# Mutating a nanobody against Dyella OsmY

Target, osmotically-inducible protein OsmY from an unclassified Dyella (possibly one domain): MKPSQRGPRDEPGDPAGHAGEQGPRRAQPDDEDILHTICERLAGDADVDASEIDVSVRDGRVLLAGMVPSRQTRRDAEAIAESARGVHEVENRLKVESEDTPPF

Starting nanobody: QVQLVESGGGLVQPRGSLRLSCAASGFLFEYYRMSWYRQAPGKEREMVSTISKGGRSTNYSDSVKGRFTISRDNAKNTVYLHMNSLKPEDTAVYYCNAPNMFDPPWGQGTQVTVSS

Structure prediction before any mutation:
């Protein structure tokens, strides 16, 4: 009945990058912070082409759209989005390329 | 706060070329897919091309495929549309927008007129 619940405490901090990202902890990130976090984490995943995944954020709700090569990649992208601080819901509309192409 | 400013339109003869530019500000441009749209008088606005946020994937409507090229420069927050082999049916106001942004504003657009 209930969807997966996530509290703010379970979220990792700002993504690691090429610059120092050790900032003070914040109470709640805005949608732009959430977008930045998700996009940077997707880009850091070797199995995901983040440039082909469209991420939209509104009021802590995340929509994932685009094409991915496998169900595993689809699940990995959803997990990354769910882990970001401030995310309340993830709608996964990613399509799997092997499943959405008719065989010939 | 979000602004999109299209430019580069004009009057051109058939088979001519134009390059449109869209200068973006007020948002994290590099995280958004960008698209070009056009709207001819009396018609609905239609997407003509789209480019992924990293610039590696592009797509085009059938009506412009092979004639138009979309590109972007994330350092300049700018998306471009290079239009070749222009036809009178390409006459429209051209707009850029970020289709995955919630409630994206529209710019004023840039008029492209292909004379006969």
């Amino acid at each position: 009945m209930k969807p997966s619940q996530r509290g703010p405490r379970d979220e990792p901090g700002d993504p690691a990058g090429h610059a120092g990202e050790q900032g003070p902890r914040r109470a709640q990130p805005d949608d732009e912070d959430i977008l930045h976090t998700i996009c940077e984490r997707l880009a850091g995943d070797a199995d995901v082409d983040a440039s082909e995944i469209d991420v939209s954020v509104r009021d802590g709700r995340v929509l994932l759209a685009g094409m991915v090569p496998s169900r595993q990649t689809r699940r990995d992208a959803e997990a990354i989005a769910e882990s970001a601080r401030g995310v309340h819901e993830v709608e996964n509309r990613l399509k799997v390329e092997s499943e959405d192409t008719p065989p010939f | 706060q979000v602004q999109l400013v299209e430019s580069g339109g004009g009057l051109v003869q058939p088979r001519g070329s134009l390059r449109l530019s869209c200068a973006a500000s007020g948002f994290l441009f590099e995280y958004y897919r960008m698209s070009w749209y056009r709207q001819a008088p009396g018609k609905e606005r239609e997407m003509v091309s789209t480019i992924s946020k990293g610039g590696r994937s592009t797509n085009y409507s059938d009506s412009v495929k092979g004639r138009f090229t979309i590109s972007r420069d994330n350092a300049k927050n700018t998306v471009y549309l290079h239009m070749n082999s222009l036809k009178p049916e390409d006459t429209a106001v051209y707009y850029c927008n970020a289709p995955n942004m919630f409630d994206p504003p529209w710019g004023q657009g840039t008029q492209v007129t292909v004379s006969s």

The site spans helices and strands. The nanobody's CDR1 lies against the target's helical Glu32, Leu35, His36 and Cys39, CDR2 meets Asp49 through Ile53, and CDR3 follows the strand from Asp54 to Arg58. Numbering is sequential along each chain, not an antibody scheme.

All structures and binding changes are computed, and none is confirmed by measurement. Each nanobody mutant is built from and compared with the template, the best design so far.

## Mutant 1: lysine in place of Tyr31

Tyr31 rests against target Leu35, His36 and Cys39, hydrogen-bonding to His36. Lysine makes predicted binding much weaker. No reliable pose emerges; a flexible, charged chain probably cannot cover this helix as the ring does.

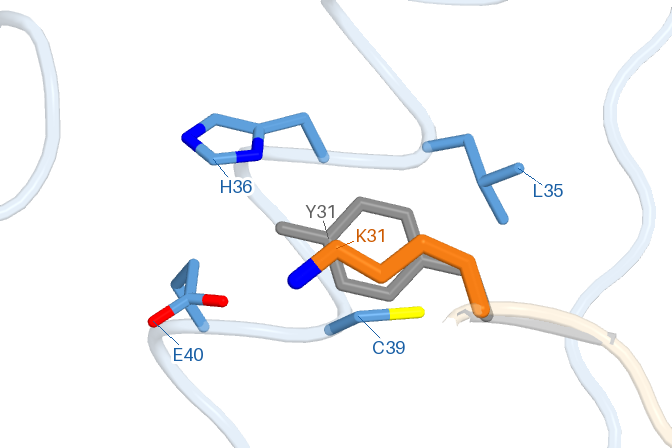
Lysine (orange) replacing Tyr31 (gray), overlaid on the template pose, with target Leu35, His36, Cys39 and Glu40 (blue). Throughout, dashed lines are the polar contacts of just the one model drawn; some don't hold up in repeat predictions, and the text doesn't count them.

## Mutant 2: asparagine in place of Ser52, glycine in place of Phe102

Ser52 hydrogen-bonds to target Glu52, and Phe102 covers target Ser56, Val57 and Arg58. Modelled against the target, this mutant shows a large loss in affinity. Its placement is uncertain. Lost strand packing is a plausible cause, though neither mutation is isolated.

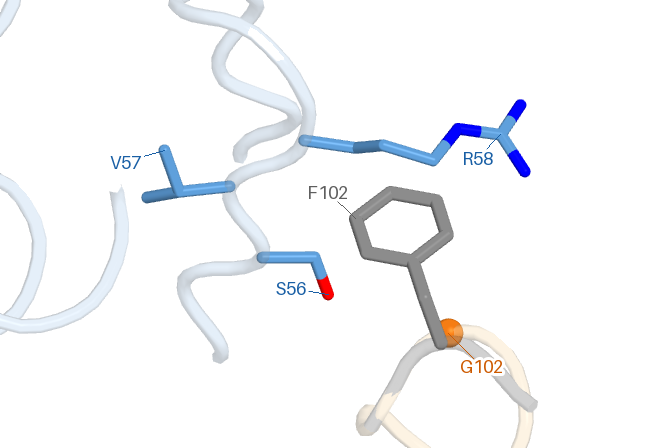
Glycine replacing Phe102, overlaid on the template pose, with target Ser56, Val57 and Arg58.

## Mutant 3: alanine in place of Tyr31

Alanine removes the ring lying on target Leu35, His36 and Cys39. Against the template, the mutant ranks lower for predicted binding. It has no dependable pose, perhaps because a methyl group leaves the helix uncovered.

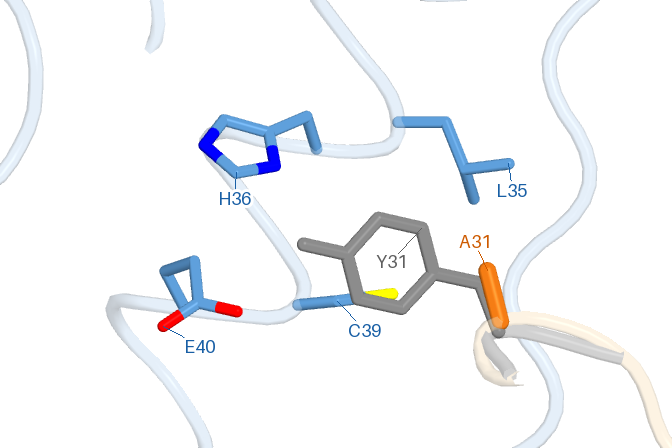
Alanine replacing Tyr31, overlaid on the template pose, with target Leu35, His36 and Cys39.

## Mutant 4: glycine in place of Ser52

Glycine removes the hydroxyl bonded to target Glu52. Predicted binding strength grows, and this becomes the template. Gly52 only grazes target Ser51. The serine's bond seems dispensable, but the contacts do not explain the gain.

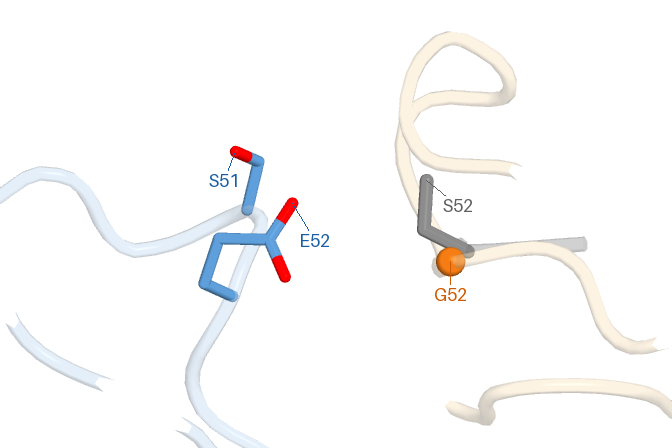
Glycine replacing Ser52, with target Ser51 and Glu52.

## Mutant 5: histidine in place of Tyr32, glycine in place of Asn100

Tyr32 touches target Leu35. Asn100 packs against and hydrogen-bonds to target Asp54, while its backbone bonds to target Ser56. The pair makes computed binding much weaker. No clear pose results; glycine may loosen CDR3, though this mutant cannot separate the two effects.

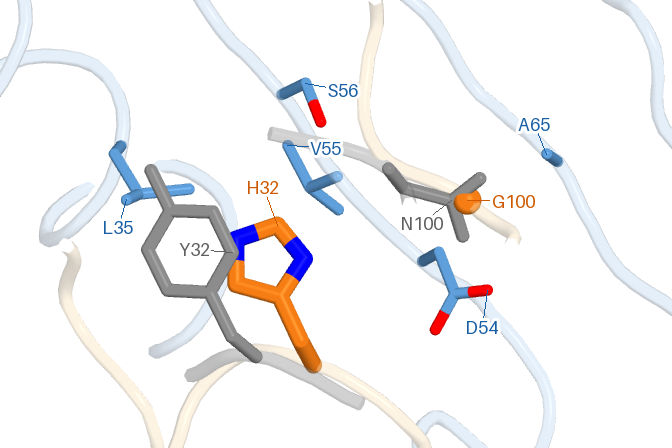
Glycine replacing Asn100 and histidine replacing Tyr32, with target Leu35, Asp54 and Ser56.

## Mutant 6: tyrosine in place of Asn100, proline in place of Phe102

Asn100 engages target Asp54 and Ser56, and Phe102 lies along target Ser56 through Arg58. The mutant shows a large predicted gain in affinity and becomes the template.

Tyr100 keeps the Asp54 packing and the backbone bond to Ser56, and reaches target Leu63 and Ala65. Pro102 touches only Arg58, while nanobody Tyr31 gains packing against target Glu40. The new ring plausibly buries nonpolar strand surface and proline may stiffen the loop, but neither can be credited alone.

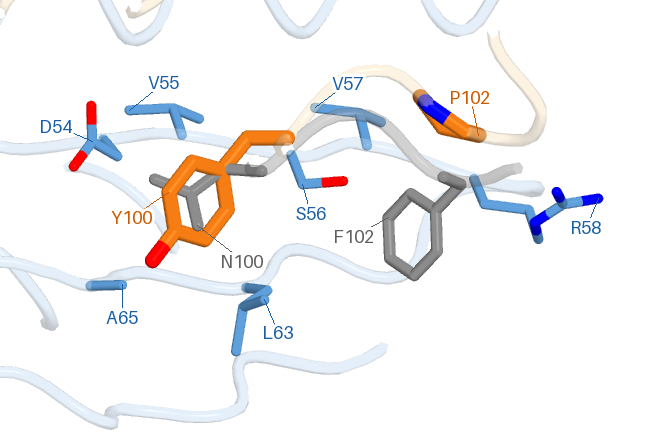
Tyrosine replacing Asn100 and proline replacing Phe102, with target Asp54, Ser56, Arg58, Leu63 and Ala65.

## Mutant 7: tryptophan in place of Tyr31, lysine in place of Tyr100

Tyr31 now hydrogen-bonds to target His36 and Glu40, and Tyr100 covers target Asp54, Leu63 and Ala65. Beside the template, the mutant ranks far lower for predicted binding. Its pose is unresolved. Tryptophan may be too bulky, or lysine may suit the nonpolar patch poorly.

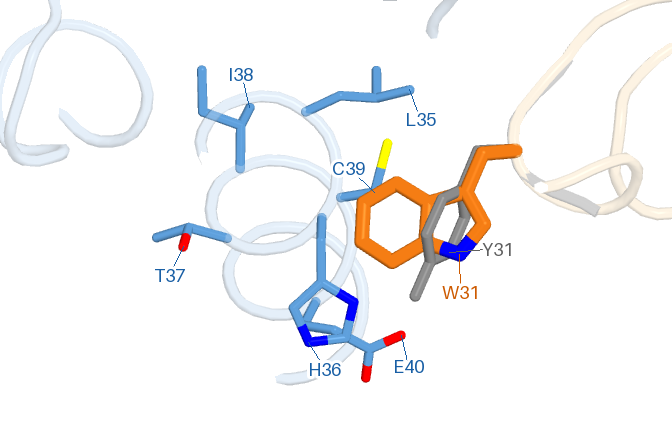
Tryptophan replacing Tyr31, overlaid on the template pose, with target Leu35 through Glu40.

## Mutant 8: valine in place of Arg33

Arg33 forms a salt bridge with target Asp54. With valine, computed binding strength shrinks sharply. No trustworthy pose remains, probably because a short, neutral chain cannot pair with the carboxylate.

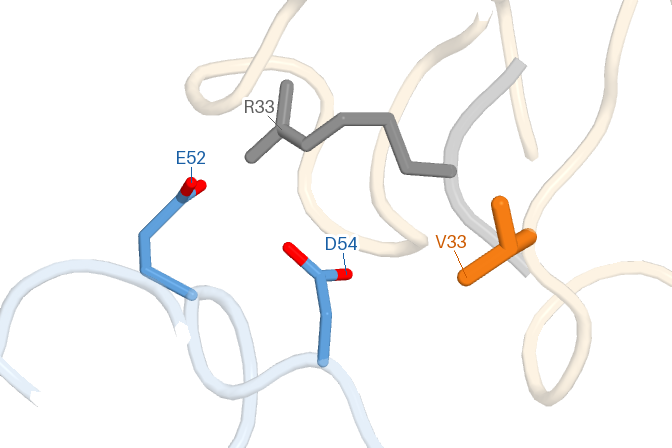
Valine replacing Arg33, with target Glu52 and Asp54.

## Mutant 9: asparagine in place of Tyr31

Tyr31 spans the target helix from Leu35 to Glu40. Asparagine makes predicted binding much weaker. The nanobody cannot be placed reliably; an amide can hydrogen-bond but likely lacks the ring's reach and surface.

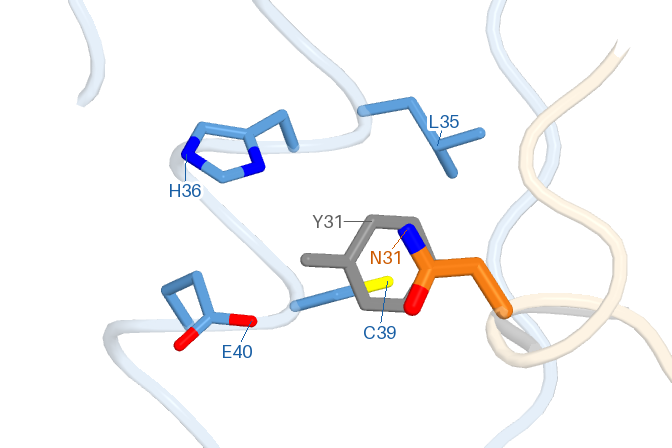
Asparagine replacing Tyr31, overlaid on the template pose, with target Leu35, His36 and Glu40.

## Mutant 10: methionine in place of Leu28, tyrosine in place of Asn59

Leu28 leans on target Glu32, while Asn59 has no consistent partner. The computed result is a large loss in affinity.

The pose shifts. Met28 only brushes Glu32, and Tyr59 meets the target's own Pro102 and Phe104. Nanobody Lys53 gains packing against target Ser51, but Tyr31 loses its packing against target Glu40. The new contacts may come at the expense of the fit on the helix.

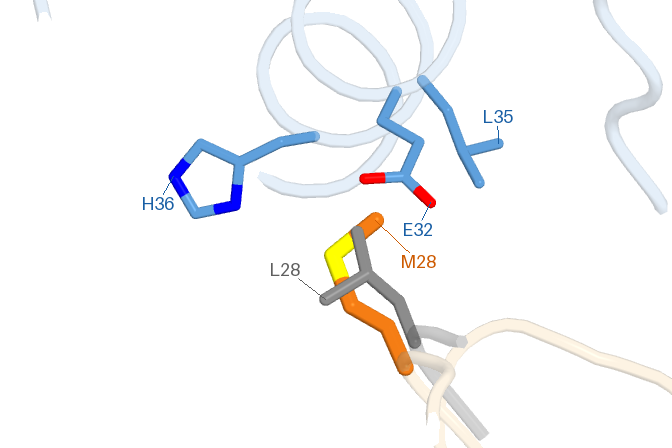
Methionine replacing Leu28, with target Glu32, Leu35 and His36.

## Mutant 11: aspartate in place of Tyr31

Tyr31 bonds to target His36 and Glu40. Compared with the template, the aspartate mutant ranks far lower for predicted binding. No credible pose appears; besides losing the ring, it may be repelled by Glu40.

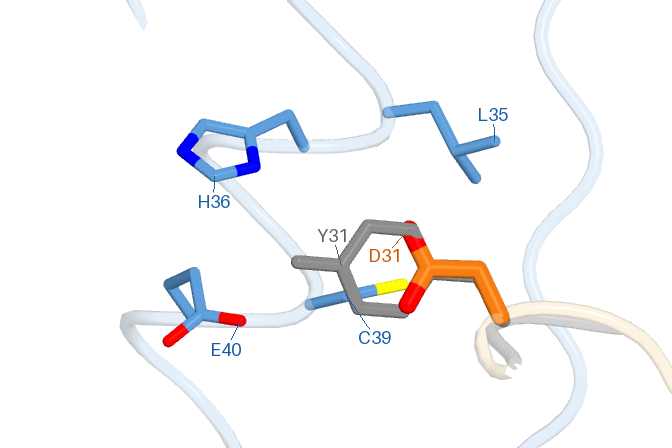
Aspartate replacing Tyr31, overlaid on the template pose, with target Leu35, His36 and Glu40.

## Mutant 12: histidine in place of Tyr31, serine in place of Thr50

Tyr31 sits on the target helix, whereas Thr50 makes no lasting contact. Modelled binding strength shrinks greatly. The pose is uncertain. Histidine's shorter reach is the likelier cause, given the other Tyr31 mutants, but serine may contribute.

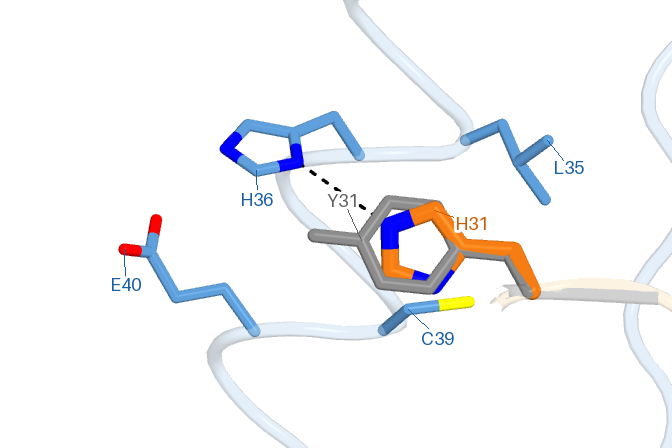
Histidine replacing Tyr31, with target Leu35, His36, Cys39 and Glu40.

## Mutant 13: serine in place of Arg33

Arg33 lies against target Asp54 and pairs with its charge. Serine makes predicted binding much weaker. As with valine, no firm pose emerges, suggesting that polarity cannot substitute for length and charge.

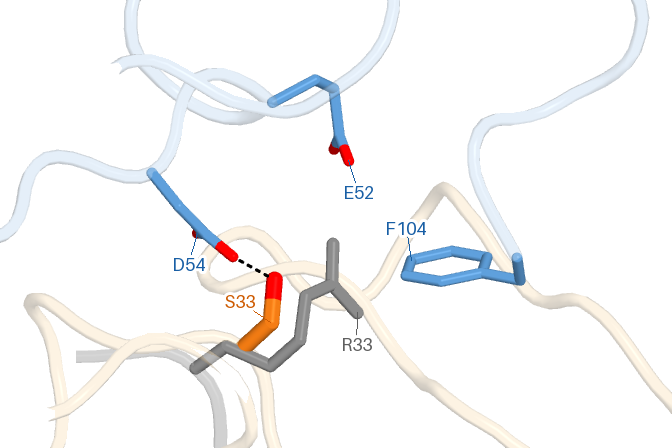
Serine replacing Arg33, with target Glu52, Asp54 and Phe104.

## Mutant 14: histidine in place of Tyr32

Tyr32 rests on target Leu35. The mutant shows essentially no change in predicted affinity, so the template stays. His32 keeps the contact, and nanobody Glu30 comes near the like-charged target Glu40. This tolerance points to Gly100 as the problem in mutant 5, although the template has since changed.

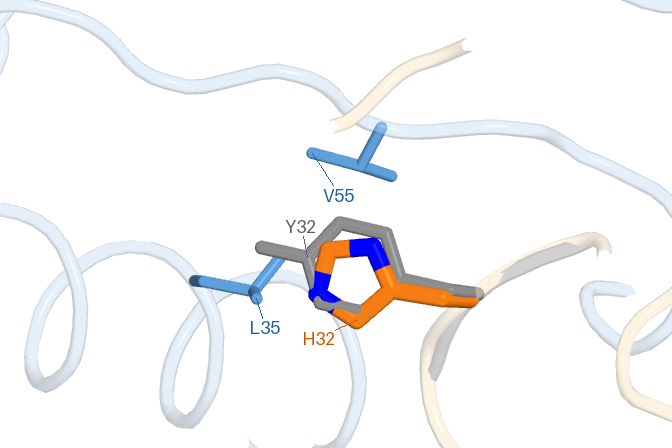
Histidine replacing Tyr32, with target Leu35 and Val55.

## Mutant 15: leucine in place of Pro102

Pro102 sits against target Arg58. Relative to the template, the mutant ranks far lower for computed binding.

Leucine still meets Arg58, but the nanobody moves. Its Lys53 gains packing against target Ser51, while Tyr31 lets go of target Glu40 and Tyr100 of target Leu63. Proline may therefore matter for loop shape more than for its own contact.

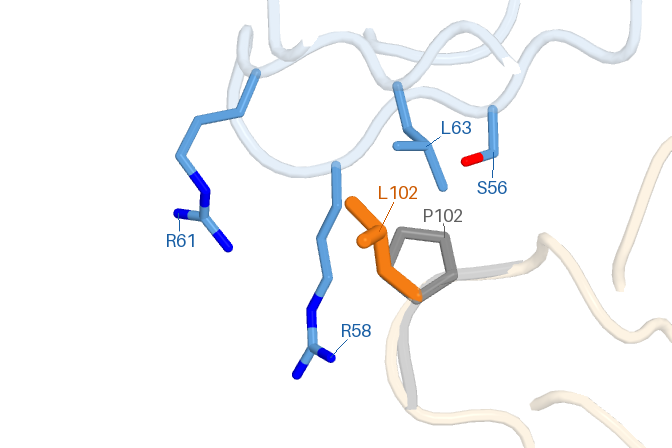
Leucine replacing Pro102, with the template overlaid on the new pose, near target Ser56, Arg58 and Leu63.

## Mutant 16: arginine in place of Thr50

Thr50 has no regular target partner. With arginine, predicted binding strength shrinks steeply. Arg50 finds no stable partner either, and nanobody Tyr100 loses target Leu63, so the bulky chain may disturb its neighbours.

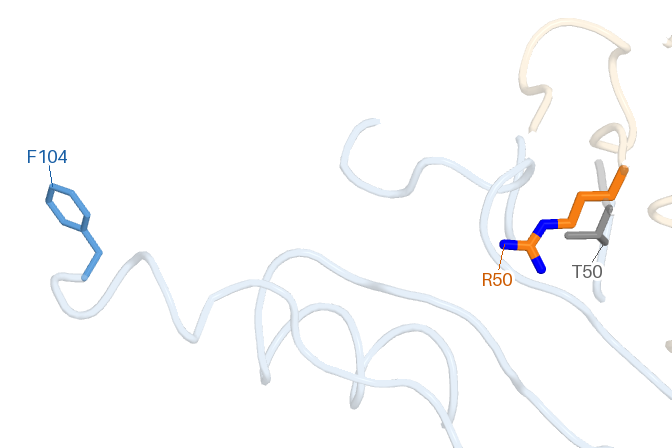
Arginine replacing Thr50, with target Phe104.

## Mutant 17: isoleucine in place of Gly54, phenylalanine in place of Arg56

Gly54 skims target Ser51, to which Arg56 hydrogen-bonds. Together the mutations make modelled binding much weaker. No convincing pose forms. Hydrophobic groups may suit this polar, acidic patch badly, or the loop may need glycine's flexibility.

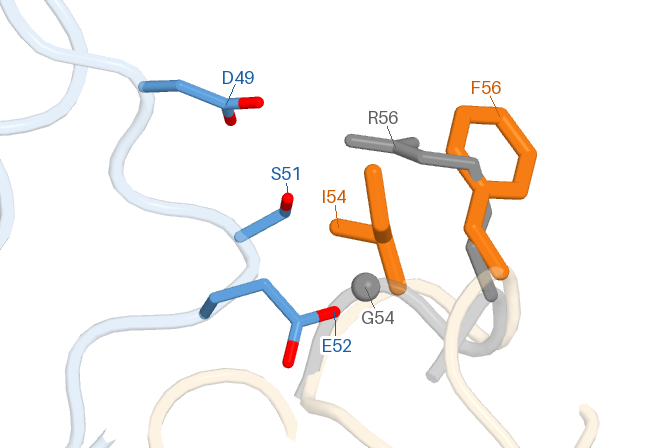
Phenylalanine replacing Arg56 and isoleucine replacing Gly54, with target Asp49, Ser51 and Glu52.

## Mutant 18: valine in place of Pro102

Pro102 contacts target Arg58. The valine mutant shows a large predicted loss in affinity. That contact survives, but nanobody Tyr31 loses target Leu35. As with leucine, the distant effect suggests that proline's constrained backbone helps seat the nanobody.

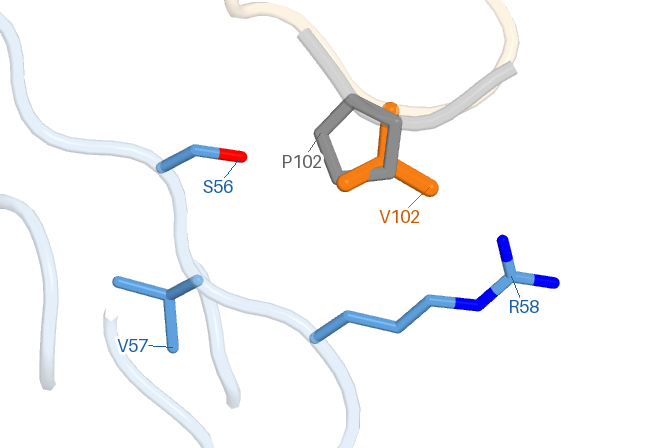
Valine replacing Pro102, with target Ser56, Val57 and Arg58.

## Mutant 19: arginine in place of Glu30, asparagine in place of Gly52

Neither old residue contacts the target consistently. Against the template, the mutant ranks higher for predicted binding, and both mutations are kept.

Arg30 lightly touches target His36. Asn52 hydrogen-bonds to target Glu52 and the backbone of target Ser51, against which nanobody Lys53 now packs. These bonds may anchor CDR2, and arginine may suit the acidic helix better than glutamate, but their shares are unknown. Asn52's presence here hints that Gly102 was the liability in mutant 2.

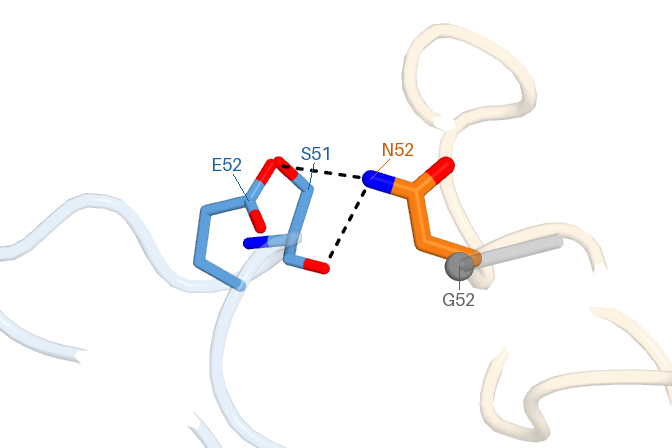
Asparagine replacing Gly52, with target Ser51 and Glu52.

## The design with Arg30, Asn52, Tyr100 and Pro102

Mutant 19 is the best overall, with a confidently modelled interface and far better predicted binding than the starting nanobody.

Final sequence: QVQLVESGGGLVQPRGSLRLSCAASGFLFRYYRMSWYRQAPGKEREMVSTINKGGRSTNYSDSVKGRFTISRDNAKNTVYLHMNSLKPEDTAVYYCNAPYMPDPPWGQGTQVTVSS

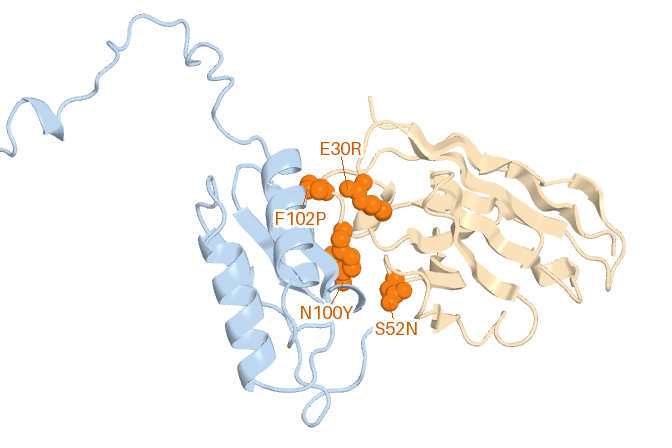
The final complex, with the target pale blue, the nanobody pale orange and side chains that differ from the start as orange spheres.

## What this target wants from a binder

On the target helix, the predictions favor tyrosine at nanobody position 31, covering Leu35 and Cys39 and bonding to His36 and Glu40. Every mutant replacing it fares worse, whereas position 32 accepts tyrosine or histidine.

On the strands, they favor Arg33 paired with target Asp54, Tyr100 reaching target Leu63 and Ala65, and a rigid Pro102 beside target Arg58, which also forms a salt bridge with nanobody Asp103. Near target Ser51, they favor a polar CDR2, with hydrogen-bonding Asn52 introduced alongside Arg30 in CDR1. Nanobody Met47, Thr50 and Asn59 also pack against target Phe104 in the final model.

The predictions argue against short neutral residues at nanobody position 33, leucine or valine at 102, arginine at 50, a hydrophobic pair at 54 and 56, and probably glycine at 100 or 102. Added peripheral contacts are not expected to compensate for unseating Tyr31 or Tyr100.